The target is a barstar (barnase inhibitor) domain-containing protein from Tsukamurella.

Target sequence: MTTLPQFLASGSGVALTGVDLDSLKQRERPRVLVARGSRMRTKAALLDEVSAVLQFPLDFGANWDALADCLGDLGWFGGPALVVVAIAEAEQVLADEAGSFDVFVSVLADRGVQVLLSTGDDADDEAVRSAWSDAGLTVAAIA

Starting minibinder sequence: REFFGVSEAEIRAVRSDREVTAEHIAWQWANGLEPDYDKSAAEIHETNARLVALWIVDQRRRA

Predicted complex (target, then binder):
């Protein structure tokens, strides 16, 4: 079982935590940037939320290839190794456009993005963990 | 649209250049001015634009 500090220090992977992600917003190394699944229910909403939270350049074309390019760069934050993409309410990600979920996860996997997930109060953590695993990214549990 | 006498075109020029954006974000952090990432995407985008304008004004004053 990996602890949250150990996971954050590892620089890679996906984990699901019960810790309130808002408590991590002031962390500087790595920088934890929190997007919300409730604002990511469609592809368009997801791309808008992520581009806002990660301060993507204005030349960002709202498409999967552009997302992959920006996630592989993050030079405005010092590079991808200094950033953790946190997603609260992860059970809601692409809930209104489920066909896009595999593509989203493949972009994160291909770019090696470190991801920290949390779920809403009524969510089924195992369902979230299974959905991410089925899409290609194993989700670690955090102690 | 303008913030502090800085045109949208000037703001866009900054946010379209990744190296210039990196300088701007370093300025945000140094001054505790980063956006509130709990706000909606639209509010974050608006704050990002306003902060770029403030940074441009600050750069002009130092020149």
């Amino acid at each position: 079982m990996t602890t949250l500090p150990q996971f954050l220090a590892s620089g890679s992977g996906v984990a699901l935590t019960g810790v309130d992600l808002d408590s991590l917003k002031q962390r500087e190394r790595p920088r934890v940037l929190v997007a919300r699944g409730s604002r990511m229910r469609t592809k368009a909403a997801l791309l808008d939320e992520v581009s806002a939270v990660l301060q993507f350049p204005l030349d960002f074309g709202a498409n999967w290839d552009a997302l992959a390019d920006c996630l592989g760069d993050l030079g405005w934050f010092g590079g991808p190794a200094l950033v953790v993409v946190a997603i609260a309410e992860a059970e809601q990600v692409l809930a209104d456009e489920a066909g896009s979920f595999d593509v989203f996860v493949s972009v994160l996997a291909d770019r090696g993005v470190q991801v920290l997930l949390s779920t809403g109060d009524d969510a089924d953590d195992e369902a979230v963990r299974s959905a991410w695993s089925d899409a290609g990214l194993t989700v670690a549990a955090i102690a | 649209r303008e913030f502090f006498g800085v045109s949208e075109a000037e703001i866009r020029a900054v946010r379209s250049d990744r190296e210039v954006t990196a300088e701007h974000i370093a300025w945000q952090w140094a001054n505790g001015l980063e956006p509130d990432y709990d706000k909606s995407a639209a509010e974050i985008h608006e704050t990002n634009a306003r902060l770029v304008a403030l940074w441009i004004v600050d750069q002009r004053r130092r020149a």

Every structure and outcome here is a computed prediction, not a laboratory measurement.

The first mutant carries R15M in binder helix 1, which is predicted to be detrimental to binding. M15 keeps the packing and backbone-to-backbone hydrogen bond with target L58 but loses the arginine's hydrogen bonds to the backbone of target Q55 and F56. A methionine side chain cannot donate such bonds, which may explain the decline. The starting design remains the baseline, the best design so far, on which each mutant is built.

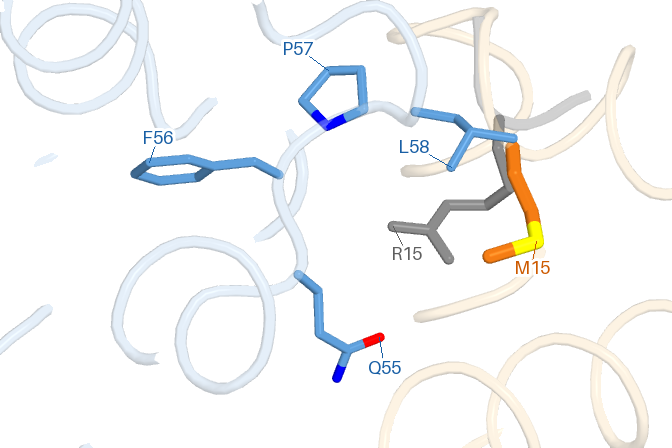
R15M beside target Q55, F56, P57 and L58, with the old side chain in gray, the new one in orange and target residues in blue. Dashes in these pictures mark polar contacts in a single prediction; some don't hold up in repeat predictions, and the text doesn't count them.

The modeled complex suggests that T21Y, in helix 2, tightens binding relative to the baseline. Threonine packs only against target W76, whereas tyrosine also reaches target Q55 and P57 and hydrogen-bonds to the Q55 backbone. The longer aromatic side chain appears to span this patch, outweighing a lost bond from binder R15 to the target F56 backbone. T21Y joins the baseline.

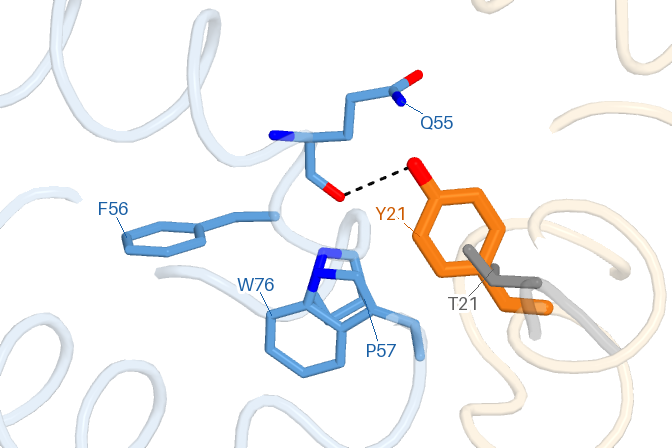
T21Y with target Q55, F56, P57 and W76.

The R18K/I25W mutant, altered twice in helix 2, is predicted to be a far weaker binder than the baseline. No reliable bound arrangement emerges. In the baseline, binder R18 forms salt bridges with target D59, D69 and D73, while binder I25 rests against target Q55, W76 and F77. Lysine may bridge the acids less well, or tryptophan may be too large, but the effects cannot be separated.

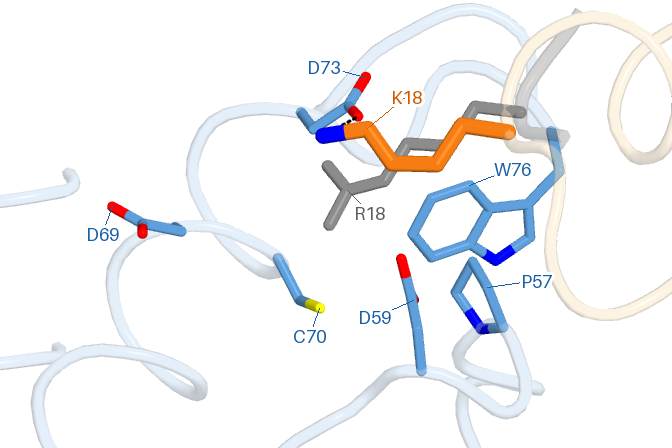
R18K among target P57, D59, D69, D73 and W76.

Combining I25Y with Y37L, in the loop after helix 2, pushes predicted binding sharply downward. Y25 retains the isoleucine's packing partners and adds a hydrogen bond to target R31, while L37 leaves target L33 and V53 for Q55. Binder R18 and W29 lose their packing against target W76 and F77, respectively, and binder Q28 loses its bond to Q55. The lost packing probably outweighs the additions.

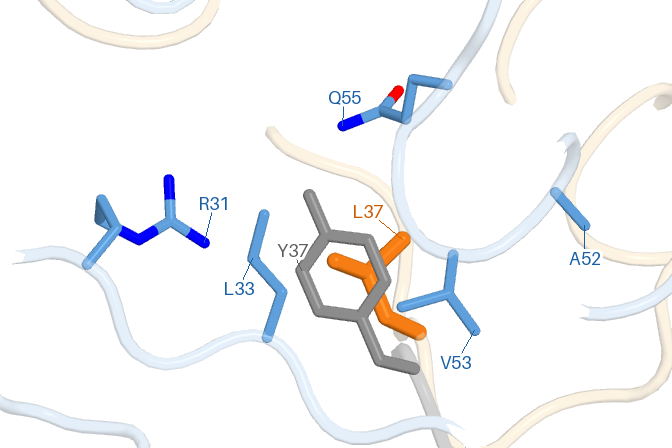
Y37L near target L33, A52, V53 and Q55.

Against the baseline, A22R in helix 2 is predicted to leave a much poorer binder. The small alanine sits against target W76, and the mutant cannot be placed on the target with confidence. A long, charged side chain probably does not fit so close to this ring.

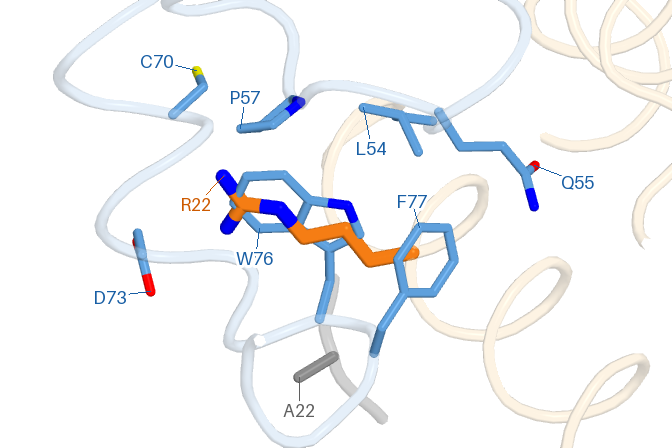
A22R laid onto the earlier design's pose, near target P57, D73, W76 and F77.

Y21N together with the loop mutation K39R amounts to a large loss for computed binding. N21 only grazes target Q55 and P57, giving up the tyrosine's hydrogen bond and its contact with target W76. Binder position 39 keeps its backbone hydrogen bond to target R39. The contacts point toward the missing ring as the cause, although neither mutation is tested alone.

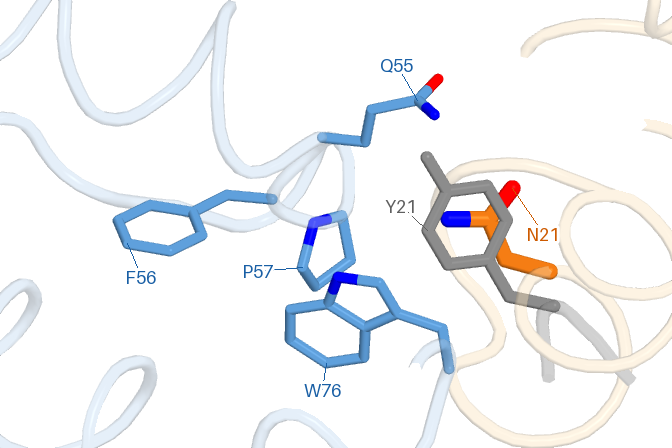
Y21N with target Q55, F56, P57 and W76.

For binding to the target, K39E alone is predicted to be strongly detrimental. Binder K39 hydrogen-bonds to target R39 through the backbone, and the mutant yields no dependable complex. The contacts do not explain this result, since a glutamate keeps the same backbone and might be expected to suit a nearby arginine.

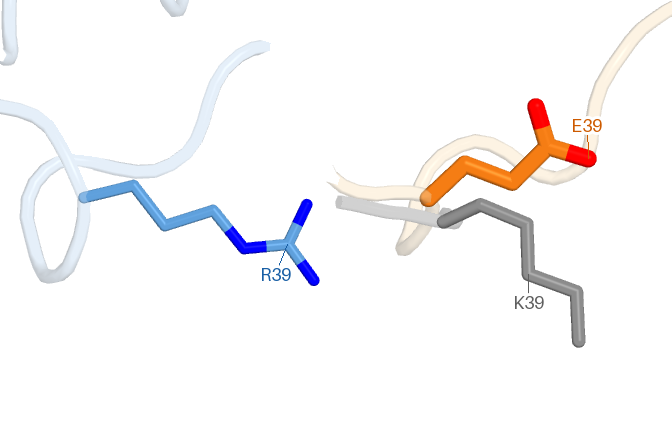
K39E laid onto the earlier design's pose, beside target R39.

The modeled complex suggests that the loop mutation P35Q leaves binding essentially unchanged. Glutamine lies against target Q55 as proline does, so this contact does not seem to require the proline ring. Hydrogen bonds from binder Q28 to target Q55 and from binder H45 to target D48 disappear at little apparent cost. The baseline keeps P35.

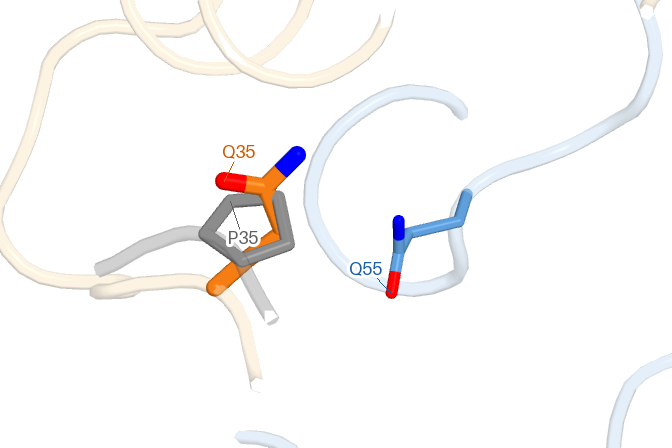
P35Q beside target Q55.

The R18E/I44M mutant, set against the baseline, is predicted to be a much weaker binder. Its position on the target is unresolved. R18E puts a negative charge where arginine pairs with target D59, D69 and D73, making repulsion a likely cause. I44M, which replaces a helix 3 residue lying against target A52, may also contribute.

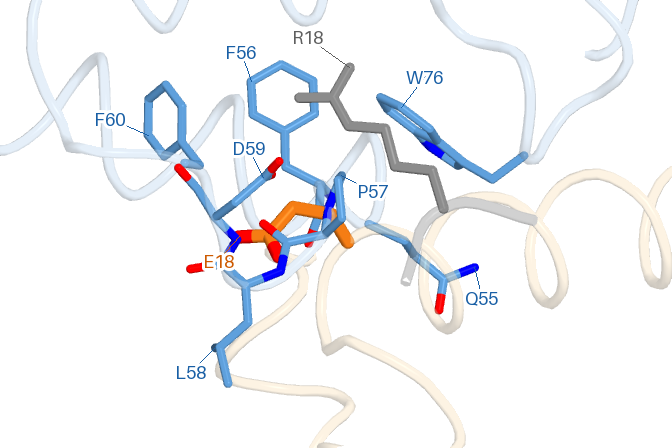
R18E laid onto the earlier design's pose, near target P57, D59 and W76.

Y21R drives predicted binding steeply downward. No trustworthy complex forms without the tyrosine, which covers target Q55, P57 and W76 in the baseline. Arginine is long and can donate hydrogen bonds, so those properties seem insufficient. Taken with threonine and asparagine at this position, the result suggests a preference for an aromatic ring.

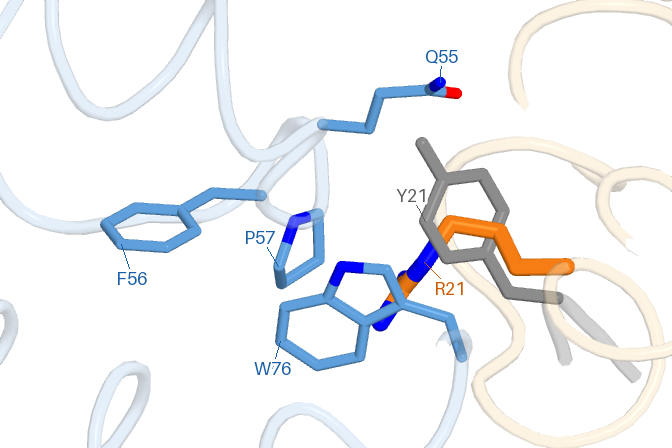
Y21R with target Q55, F56, P57 and W76.

K39Q with the helix 3 mutation N48S is predicted to leave a far poorer binder than the baseline. The mutant has no well-defined docking position. Serine may be too short to keep the hydrogen bond from binder N48 to target Q55, but that effect cannot be distinguished from the replacement of binder K39 near target R39.

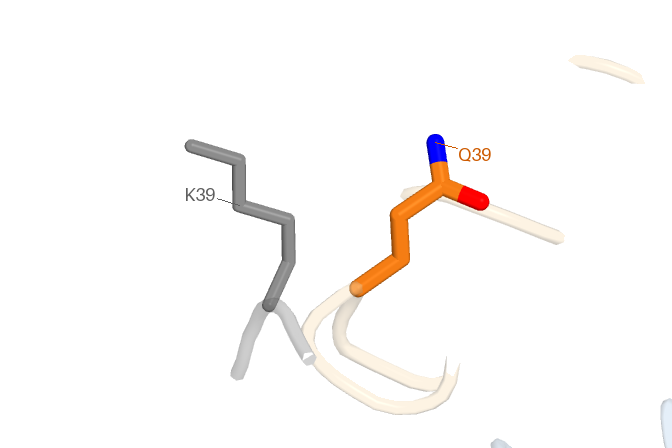
K39Q laid onto the earlier design's pose, with no target residue close enough to be drawn.

The loop mutation S40E registers as a large loss for predicted binding. Binder S40 makes only marginal contact with target R39, and the mutant cannot be docked reliably. So slight a contact does not explain the loss. One possibility is that serine caps the start of helix 3 and helps shape the adjoining loop.

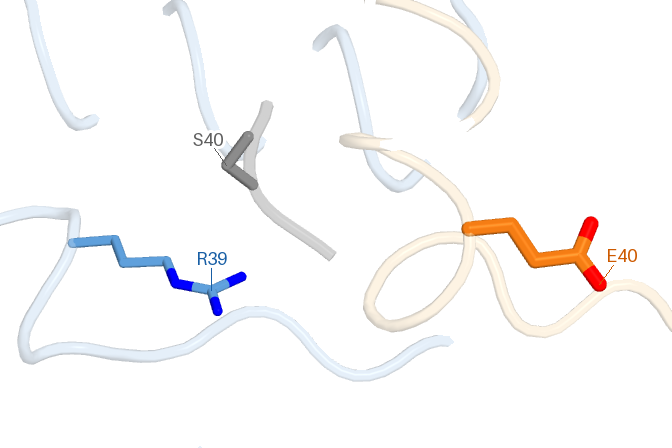
S40E laid onto the earlier design's pose, beside target R39.

Pairing W29D in helix 2 with I44R in helix 3 is predicted to be beneficial for binding. D29 exchanges the tryptophan's packing against target R31 and F77 for salt bridges with target R27 and R31, and binder L33 and E34 now also engage R27. R44 keeps the contact with target A52 and adds a salt bridge to target E49, despite the like charge of target R39 nearby. Better charge matching plausibly underlies the gain, though neither mutation can be credited alone. Both enter the baseline.

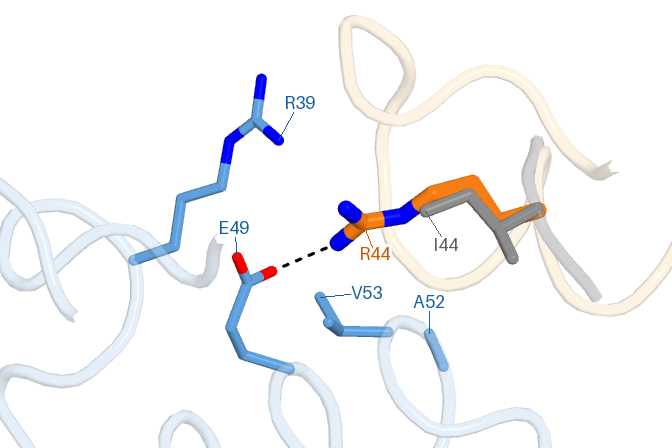
I44R among target R39, E49, A52 and V53.

The modeled complex suggests that R15Q with the helix 3 mutation H45R tightens binding relative to this baseline. Q15 lies against target P57 and hydrogen-bonds to the target L58 backbone, offering a polar group that methionine lacks. R45 gives up the histidine's contacts with target S51, stays against target A52 and forms a salt bridge with target D48. Elsewhere, binder I11 reaches L58, while binder R18 loses its bridges to target D59 and D69 but keeps D73. The new contacts seem jointly to outweigh the lost ones, and both mutations are carried forward.

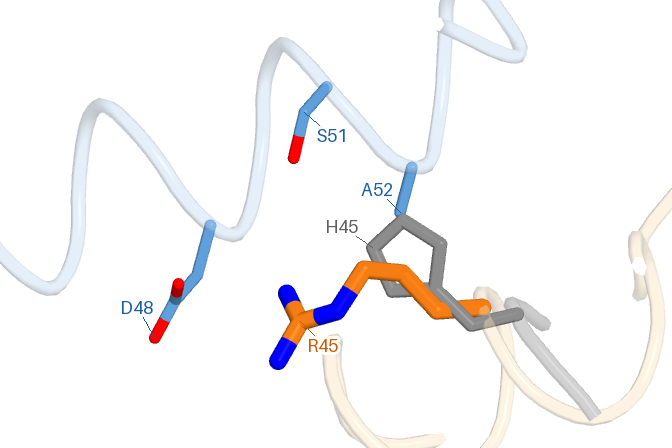
H45R with target D48, S51 and A52.

R12Y in helix 1 and Q28Y in helix 2 are together predicted to leave binding about the same. Position 12 shifts from target L58 to P57 and D59, hydrogen-bonding to the latter. Y28 loses the glutamine's hydrogen bond to target Q55 and only skims the surface. A gain and a loss may cancel, or both may be minor. Neither mutation is kept.

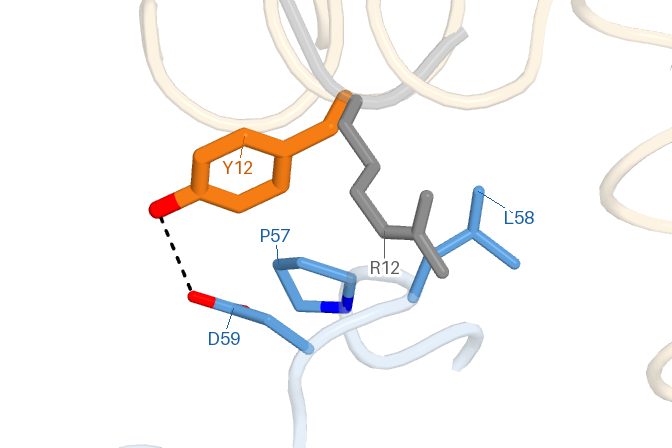
R12Y with target P57, L58 and D59.

E8W in helix 1, combined with R44L, is a large loss for binding in the prediction. No convincing bound arrangement is found. Leucine cannot preserve the salt bridge from binder R44 to target E49, and tryptophan adds bulk where binder E8 scarcely reaches target L58. Either change could be responsible, and the baseline stands.

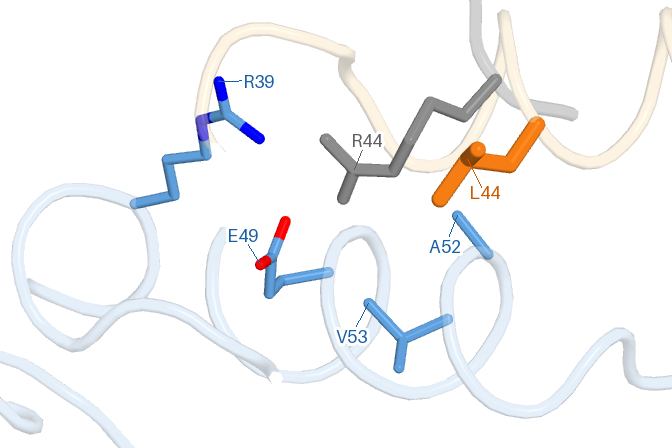
R44L laid onto the earlier design's pose, near target R39, E49, A52 and V53.

For binding to the target, Q28S with K39Q is predicted to be strongly detrimental. S28 loses the hydrogen bond to target Q55 and finds no stable partner, while Q39 makes a backbone hydrogen bond to target R39. Contacts between binder helix 1 and target P57 and L58 also rearrange. Because the Q55 bond is lost without evident cost in the P35Q and R12Y/Q28Y mutants, K39Q is the likelier cause, although the contacts do not show why. Neither mutation is adopted.

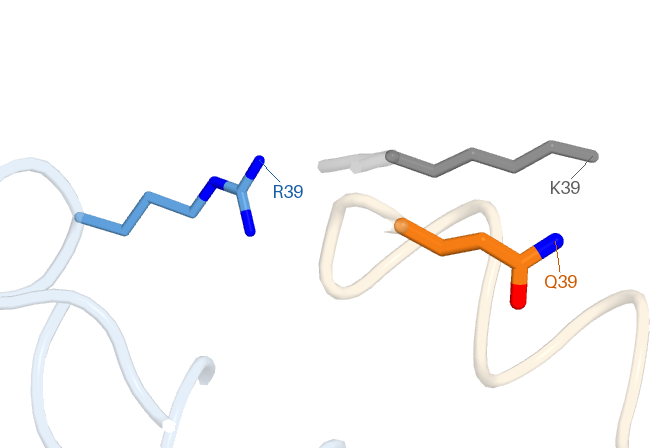
K39Q beside target R39.

The best design overall carries R15Q, T21Y, W29D, I44R and H45R. It is predicted to bind far better than the starting design, and its interface is modeled with confidence.

Final minibinder sequence: REFFGVSEAEIRAVQSDREVYAEHIAWQDANGLEPDYDKSAAERRETNARLVALWIVDQRRRA

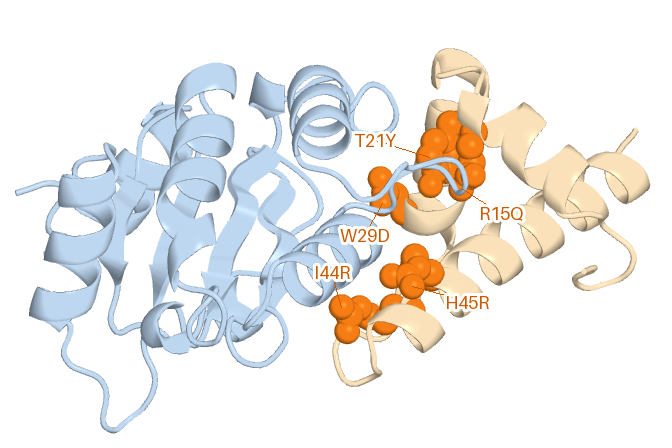
The whole final complex, with the target in pale blue, the binder in pale orange and side chains that differ from the start as orange spheres.

The predictions favor a binder whose helix 2 fits closely against target Q55, W76 and F77. That means tyrosine at binder position 21, the only gain traced to a single mutation, with a small residue such as alanine at 22 and a medium-sized hydrophobic one such as isoleucine at 25. Around this core they favor complementary charges: binder R18 opposite target D73, binder D29 opposite target R27 and R31, and binder R44 and R45 opposite target E49 and D48. Binder position 15 appears to suit a polar side chain that can hydrogen-bond to the target backbone. The support for I25 and the charged positions comes from paired mutations and is less direct.

The predictions argue against arginine at binder position 21 or 22, methionine at 15 and glutamate at 39 or 40, and more tentatively against large aromatics at 25, leucine at 37 or 44 and any replacement of R18. They also favor leaving binder K39 and S40 intact, since every mutant that alters either fares far worse, even though these loop residues make little contact with the target.